The target is large ribosomal subunit protein uL10 from Candidatus Peregrinibacteria: MALTRSQKADQLKKINENLKKAASVMFAQYRGSTVQSISDLRKKLKNAEAELHIPKKTLLKRALEEQKLPFPQDKAFEGPIATIFSYGDPLTGAQITLKFGKEHPEIFLTGGIFEKQTLSSQQAVSFAMIPGRNALLTIFAGMVRSPLLQFAGSLRNPLQSFVRGTAELAKQKKVTM

The starting design is a 76-residue minibinder: DDDDEEEMEEMQAEFQRLMILLFIYRVAREEARANGDGVGPESTSAAIRALMKRIIPLVERYARLLRLIALRKAAQ

Predicted complex (target, then binder):
């Protein structure tokens, strides 16, 4: 039995509400995963203020249009795709999924959306590797104590070195499996 | 002071958001260079500069708040 127009509208409304609440949205392929693996990932995400959903791709694309969010590349939607909403820390869903994928290589990030911008598969993996909130706050505290801020507030060198170093580490790990 | 703690947390969250955006634009610029896309690198460089202009005042504001808190503690 096909869903009624009202039932599709309710599902679309729910996706829209999740998109509005989320700090980030990640996409992961799960082809060949077991029901147990998906259930375990869903539980880990739920415990960290994140949610895993598998909405119909057409409804998800429509919801993104209605929220005026960019579409990920078609490659991000190939095969069975899980959508991961992170509601608190924007990095949490990506980090948990990337860590989970080390033990379950059939589950991997294919893209994402953050601050109205799409992330490629490589960018989503790099996003997941950004230091956590505490590490970033340590950087923040160091910048607050920097003598350079007292003389013009130039941050280009320290921030550029940090960002470049993170990208270099991602390349060295050969994050493809 | 609850007001000071709340203000510090707001600035820390904003710093996290700006740092994540900076990382995204840096990675996008490196991808554009690797692909030879001349238009992308200039646009992302401007976005990076705009982000740095937002980060510097935020760090200075946070430093001022920390100094005020320290002065209030010393006066007690």
């Amino acid at each position: 039995m096909a869903l009624t127009r009202s039932q599709k509208a309710d599902q679309l409304k729910k996706i829209n509400e999740n998109l509005k609440k989320a700090a980030s949205v990640m996409f992961a392929q799960y082809r060949g995963s077991t029901v147990q693996s998906i259930s375990d990932l869903r539980k880990k995400l739920k415990n960290a203020e994140a949610e895993l959903h598998i909405p119909k791709k057409t409804l998800l694309k429509r919801a993104l249009e209605e929220q005026k969010l960019p579409f990920p590349q078609d490659k991000a939607f190939e095969g069975p795709i899980a959508t991961i909403f992170s509601y608190g820390d924007p990095l949490t869903g990506a980090q948990i999924t990337l860590k989970f994928g080390k033990e379950h290589p059939e589950i991997f990030l294919t893209g994402g959306i953050f601050e109205k911008q799409t992330l490629s598969s490589q960018q989503a993996v790099s996003f997941a590797m950004i230091p956590g909130r505490n590490a970033l706050l340590t950087i923040f505290a160091g910048m607050v104590r920097s003598p350079l801020l007292q003389f013009a507030g130039s941050l280009r060198n320290p921030l550029q070195s940090f960002v470049r170093g993170t990208a270099e580490l991602a390349k060295q790990k050969k994050v493809t499996m | 002071d609850d007001d000071d703690e709340e203000e510090m947390e707001e600035m820390q969250a904003e710093f996290q958001r700006l740092m994540i955006l900076l990382f995204i634009y840096r990675v996008a610029r490196e991808e554009a260079r690797a692909n030879g896309d001349g238009v992308g690198p200039e646009s992302t460089s401007a976005a990076i500069r705009a982000l740095m202009k937002r980060i510097i005042p935020l760090v200075e504001r946070y430093a001022r708040l920390l100094r005020l808190i320290a002065l209030r503690k010393a006066a007690q």

The site is a largely hydrophobic surface. Binder helix 1 runs from target Phe140 past Ile130 and Phe127 to Phe114, with polar contacts to Asp89, Gln117 and Arg133. Helix 2 lies against target Phe140, Met143, Val144 and Leu155. Residues numbered up to 76 here are the binder's, and higher numbers are the target's. All structures and binding outcomes are predictions from modelling, not measurements.

## Trial 1: Leu21Thr

Leu21, in helix 1, rests against target Phe114 and Glu115. Relative to the starting design, predicted binding deteriorates, so the parent sequence stays. No reliable pose emerges, but the smaller, more polar threonine probably covers Phe114 less well.

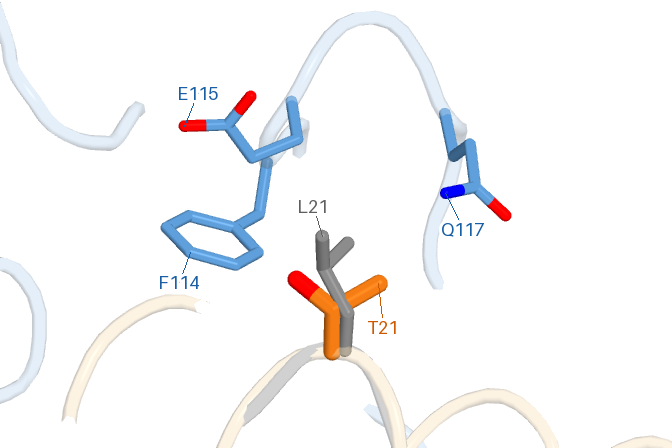
Leu21Thr overlaid on the earlier pose near target Phe114, Glu115 and Gln117, with the old side chain gray, the new one orange and target residues blue. The close-ups each come from a single predicted structure, whose polar contacts are dashed; the text goes by what most predictions agree on, which may be fewer bonds.

## Trial 2: Ala13Gly

Ala13, in helix 1, only grazes target Arg133. Carrying glycine, the binder probably binds no differently, and alanine stays. The pose shifts while the glancing contact persists, suggesting that the methyl group contributes little.

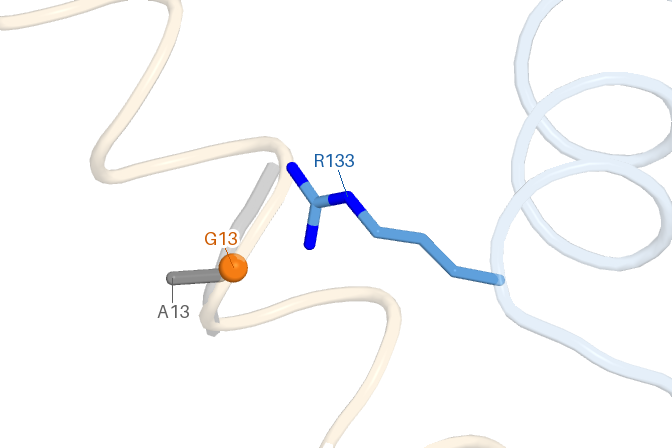
Ala13Gly beside target Arg133, with the old binder overlaid on the new pose.

## Trial 3: Ile56Leu

Ile56, in helix 2, has no consistent target partner. The variant is probably indistinguishable from the parent sequence and is not kept. Its pose is uncertain, so this is weak evidence that the two isomers are interchangeable.

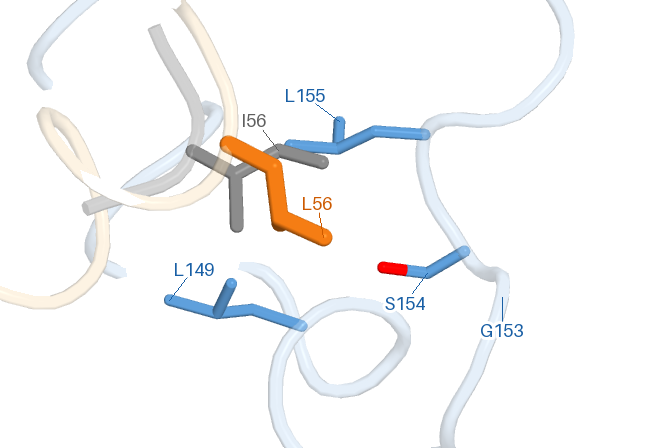
Ile56Leu near target Leu149 and Leu155.

## Trial 4: Lys53Asp

Lys53, also in helix 2, makes no lasting contact with the target. With aspartate, predicted binding improves, and this becomes the parent sequence. Asp53 forms a salt bridge with target Arg156, while binder Met52 gains Leu159 and Gln160. Reversing the charge beside an arginine likely helps seat this helix.

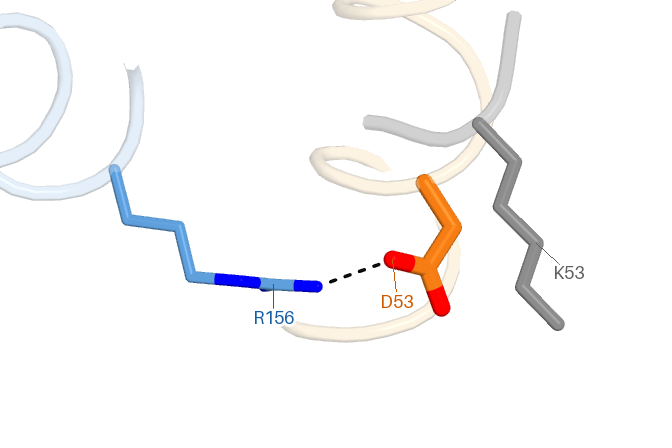
Lys53Asp with target Arg156.

## Trial 5: Glu30Ile

Glu30, in helix 1, has no regular partner on the target. Carrying isoleucine, the binder is probably weaker than the parent sequence, so glutamate stays. Ile30 does reach target Ala167 and Lys171, and binder Arg26 gains Arg164. These added contacts don't explain the decline, though an acid may suit the positively charged surroundings better.

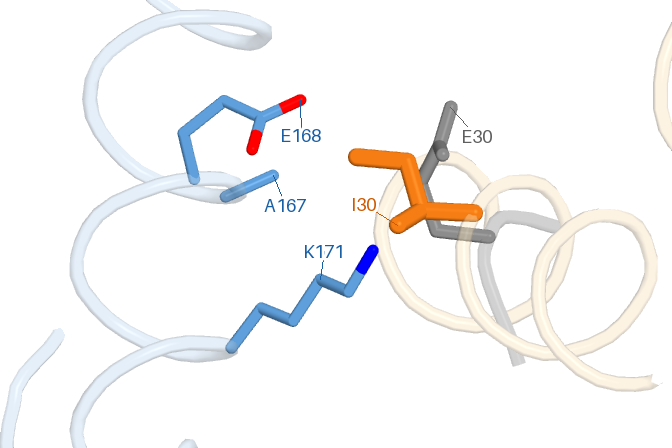
Glu30Ile near target Ala167, Glu168 and Lys171.

## Trial 6: Gln12Ile

Gln12, early in helix 1, lies against target Leu137 and Phe140. The replacement is probably looser than the parent sequence and is dropped. The model settles on no clear pose. Despite the hydrophobic partners, a branched side chain may fit less well than flexible glutamine.

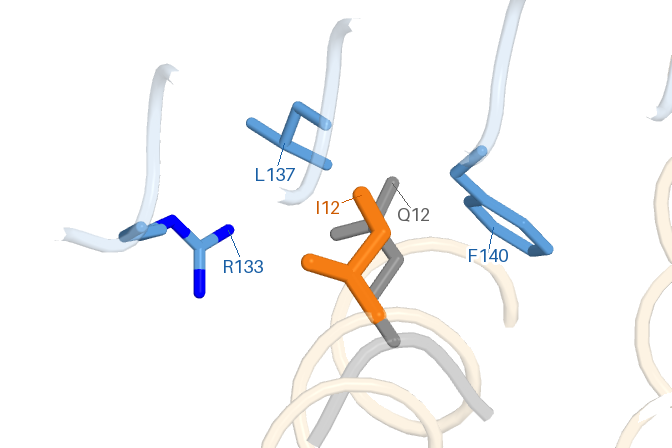
Gln12Ile near target Arg133, Leu137 and Phe140.

## Trial 7: Val59Phe

Val59, in helix 2, nestles among target Phe140, Met143, Val144 and Leu155. Predicted binding deteriorates with phenylalanine, and valine stays. There is no dependable pose to inspect, but a ring plausibly overfills this space.

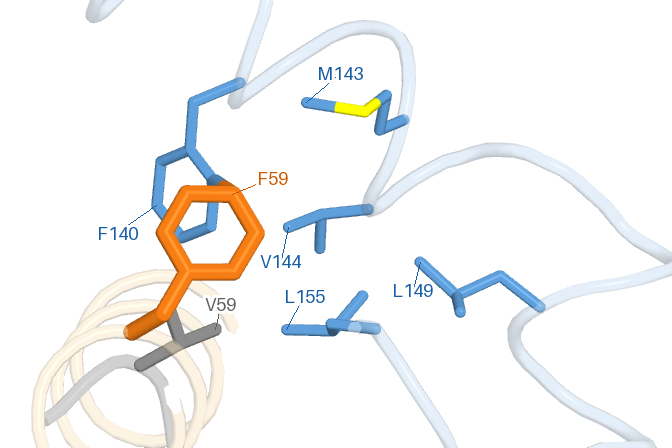
Val59Phe among target Phe140, Met143, Val144 and Leu155.

## Trial 8: Leu22Phe

Leu22, in helix 1, touches target Val163. The variant probably binds about as well as the parent sequence, which stands. Phe22 adds Leu159 and helix 1 gains other contacts, but binder Met52, Ile55 and Val59 each lose one. The gains and losses may cancel.

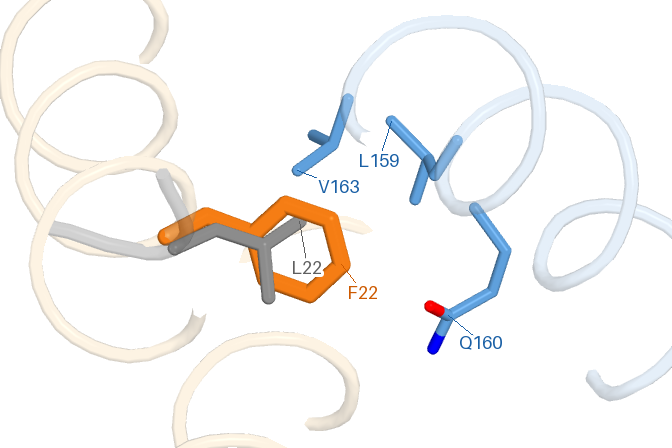
Leu22Phe beside target Leu159, Gln160 and Val163.

## Trial 9: Glu31Tyr

Glu31, in helix 1, brushes target Gln122 and Gln123. Tyrosine is probably looser than the parent sequence and is not adopted. The ring leans on Gln122, but the salt bridge between binder Asp53 and target Arg156 disappears. A local gain may be costing a more useful distant contact.

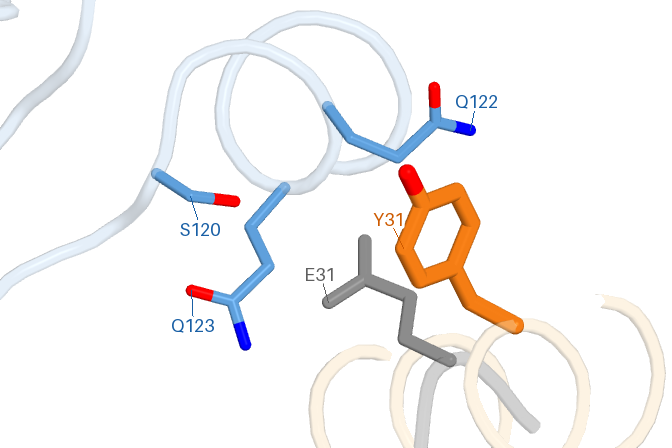
Glu31Tyr near target Ser120, Gln122 and Gln123.

## Trial 10: Arg17Ser

Arg17, in helix 1, lies along target Phe114 and Glu115, forming a salt bridge with the latter. Predicted binding deteriorates, so arginine stays. The pose is unresolved, but serine presumably lacks both the reach and the charge this spot calls for.

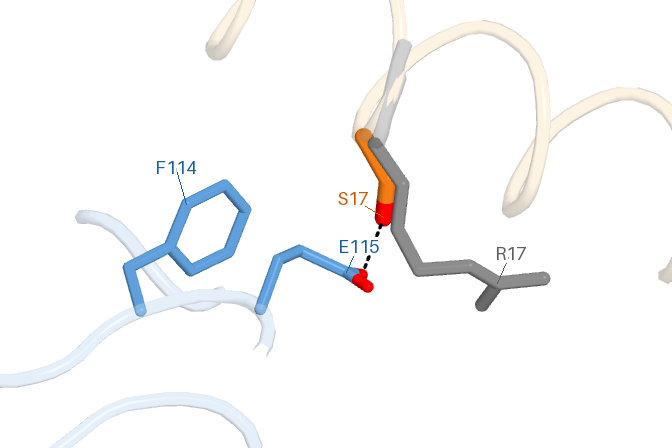
Arg17Ser beside target Phe114 and Glu115.

## Trial 11: Ile20Asp

Ile20, in the middle of helix 1, sits among target Leu91, Phe114, Phe127 and Ile130. Carrying aspartate, the binder is probably far weaker, and the replacement is discarded. No convincing pose is found. Burying a charge among these hydrocarbons would strip it of water without supplying a partner, a likely reason for the drop.

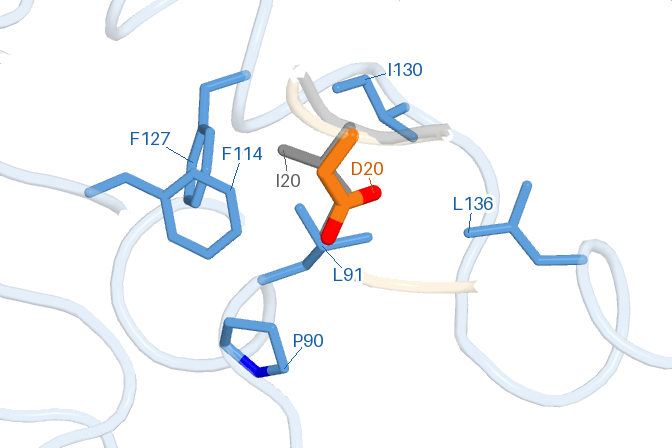
Ile20Asp overlaid on the earlier pose among target Leu91, Phe114, Phe127 and Ile130.

## Trial 12: Phe23Val

Phe23, in helix 1, contacts target Ile130, Phe162, Val163 and Thr166. The valine variant is probably far tighter and becomes the parent sequence. Val23 meets Ser126, Ile130 and Val163. Further along, binder Phe15 trades Met143 for Leu136 and Leu137, and Gln16 gains Leu91. The smaller side chain may let the helix settle into a better fit.

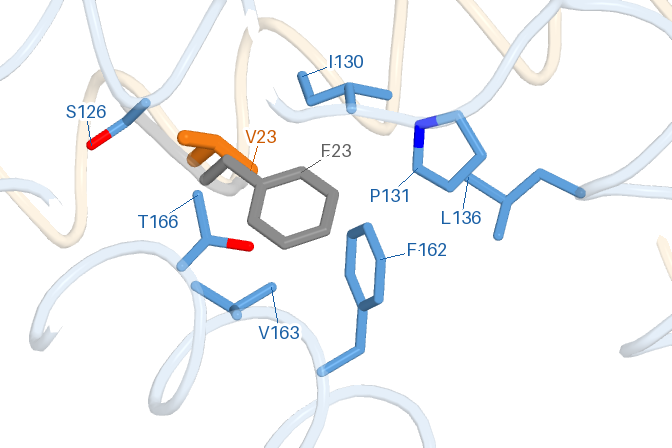
Phe23Val among target Ser126, Ile130, Phe162, Val163 and Thr166.

## Trial 13: Pro41Glu

Pro41, in helix 2, has no stable contact with the target. Predicted binding is essentially unchanged, and proline stays. Glu41 finds no partner either, which likely explains the indifference despite some reshuffling around binder Phe15 and Gln16.

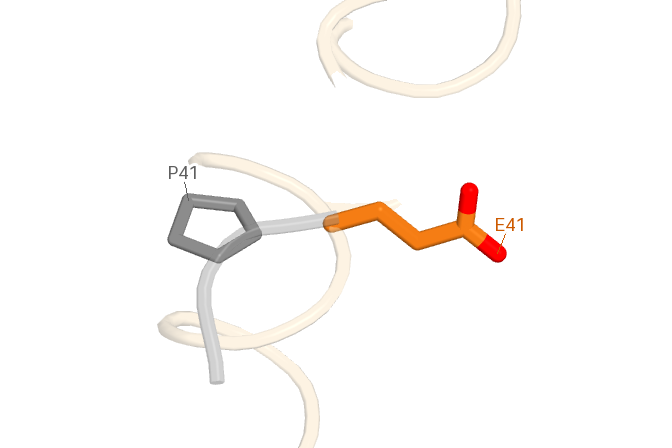
Pro41Glu, with no target residue close enough to draw.

## Trial 14: Tyr25Pro/Glu60Met

Tyr25, in helix 1, lightly touches target Gln117, and Glu60, in helix 2, skims Val144. Carrying both replacements, the binder is probably far weaker, and neither is kept. No trustworthy pose results. Proline, which disrupts helical hydrogen bonding, is the natural suspect, but the two effects cannot be separated.

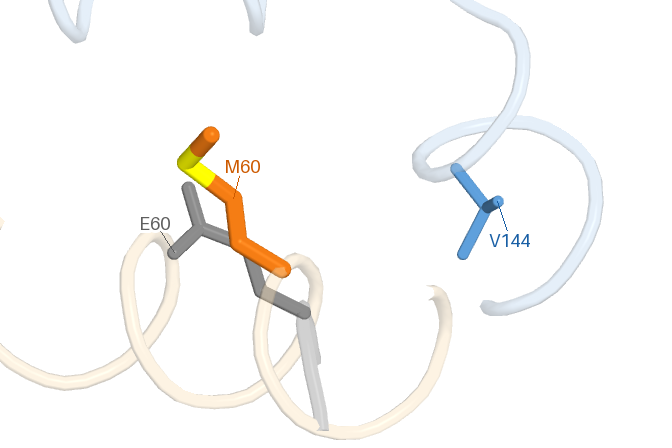
The Glu60Met replacement beside target Val144.

## Trial 15: Met11Tyr/Ala13Asn

In helix 1, Met11 makes marginal contact with target Leu137, as Ala13 does with Arg133. The pair is probably tighter than the parent sequence and is carried forward. Tyr11 lies against Phe140, and Asn13 hydrogen bonds to Arg133. Aromatic packing and the polar bond could each help, but neither is tested alone.

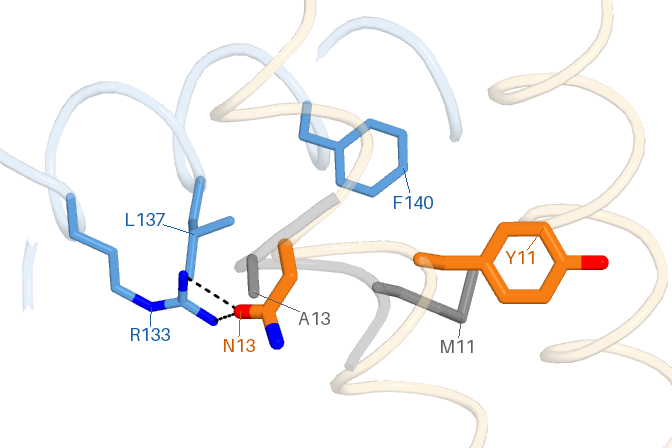
Met11Tyr/Ala13Asn with target Arg133, Leu137 and Phe140.

## Trial 16: Ile24Met

Ile24, in helix 1, rests on target Phe114 and Leu119 and has a backbone hydrogen bond to Gln123. Predicted binding deteriorates, so isoleucine stays. Met24 instead contacts Gln123, Phe127 and Ile130, and binder Val27 changes partners. Losing the original packing and hydrogen bond probably outweighs these gains.

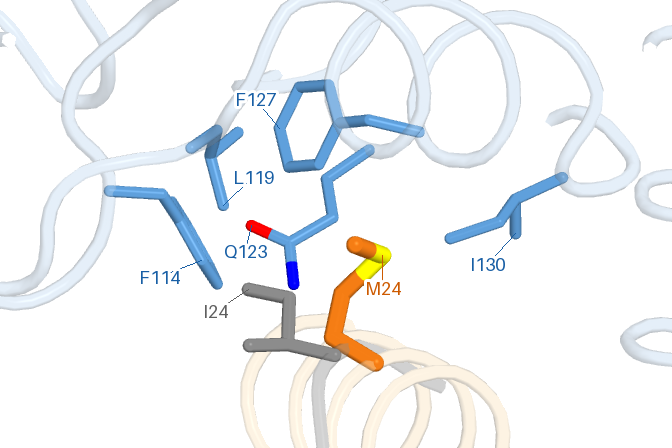
Ile24Met among target Phe114, Leu119, Gln123, Phe127 and Ile130.

## What this target wants

The best design carries Met11Tyr/Ala13Asn/Phe23Val/Lys53Asp and is predicted to bind far better than the start, with a confidently modelled interface: DDDDEEEMEEYQNEFQRLMILLVIYRVAREEARANGDGVGPESTSAAIRALMDRIIPLVERYARLLRLIALRKAAQ

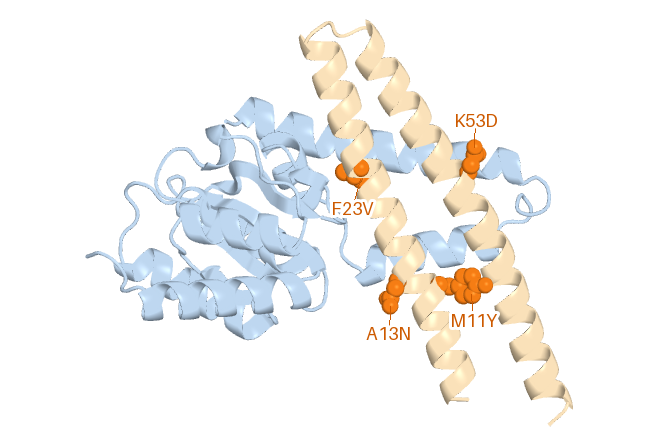
The final complex, with the target pale blue, the binder pale orange and the side chains that differ from the start as orange spheres.

The predictions favor hydrophobic side chains of the right size at the center. On the binder, Ile20 fills the patch formed by target Leu91, Phe114, Phe127 and Ile130, while Leu21 and Ile24 also cover Phe114. Valine is preferred to phenylalanine at both 23 and 59, although 22 tolerates the ring. Target Phe140 is surrounded by binder Tyr11, Gln12, Phe15, Val59 and Tyr62.

Around that center, they favor complementary charges: binder Arg17 for target Glu115, and Asp53 for Arg156. Binder Gln16, untested here, hydrogen bonds to Asp89 and Arg133. Asn13 also bonds to Arg133, but its support comes only jointly with Tyr11.

The predictions argue against a buried charge at binder position 20, short polar residues at 17 or 21, isoleucine at 12, methionine at 24, and probably proline within helix 1. They also favor keeping Glu30 and Glu31, where more hydrophobic replacements make new contacts yet are expected to bind less well.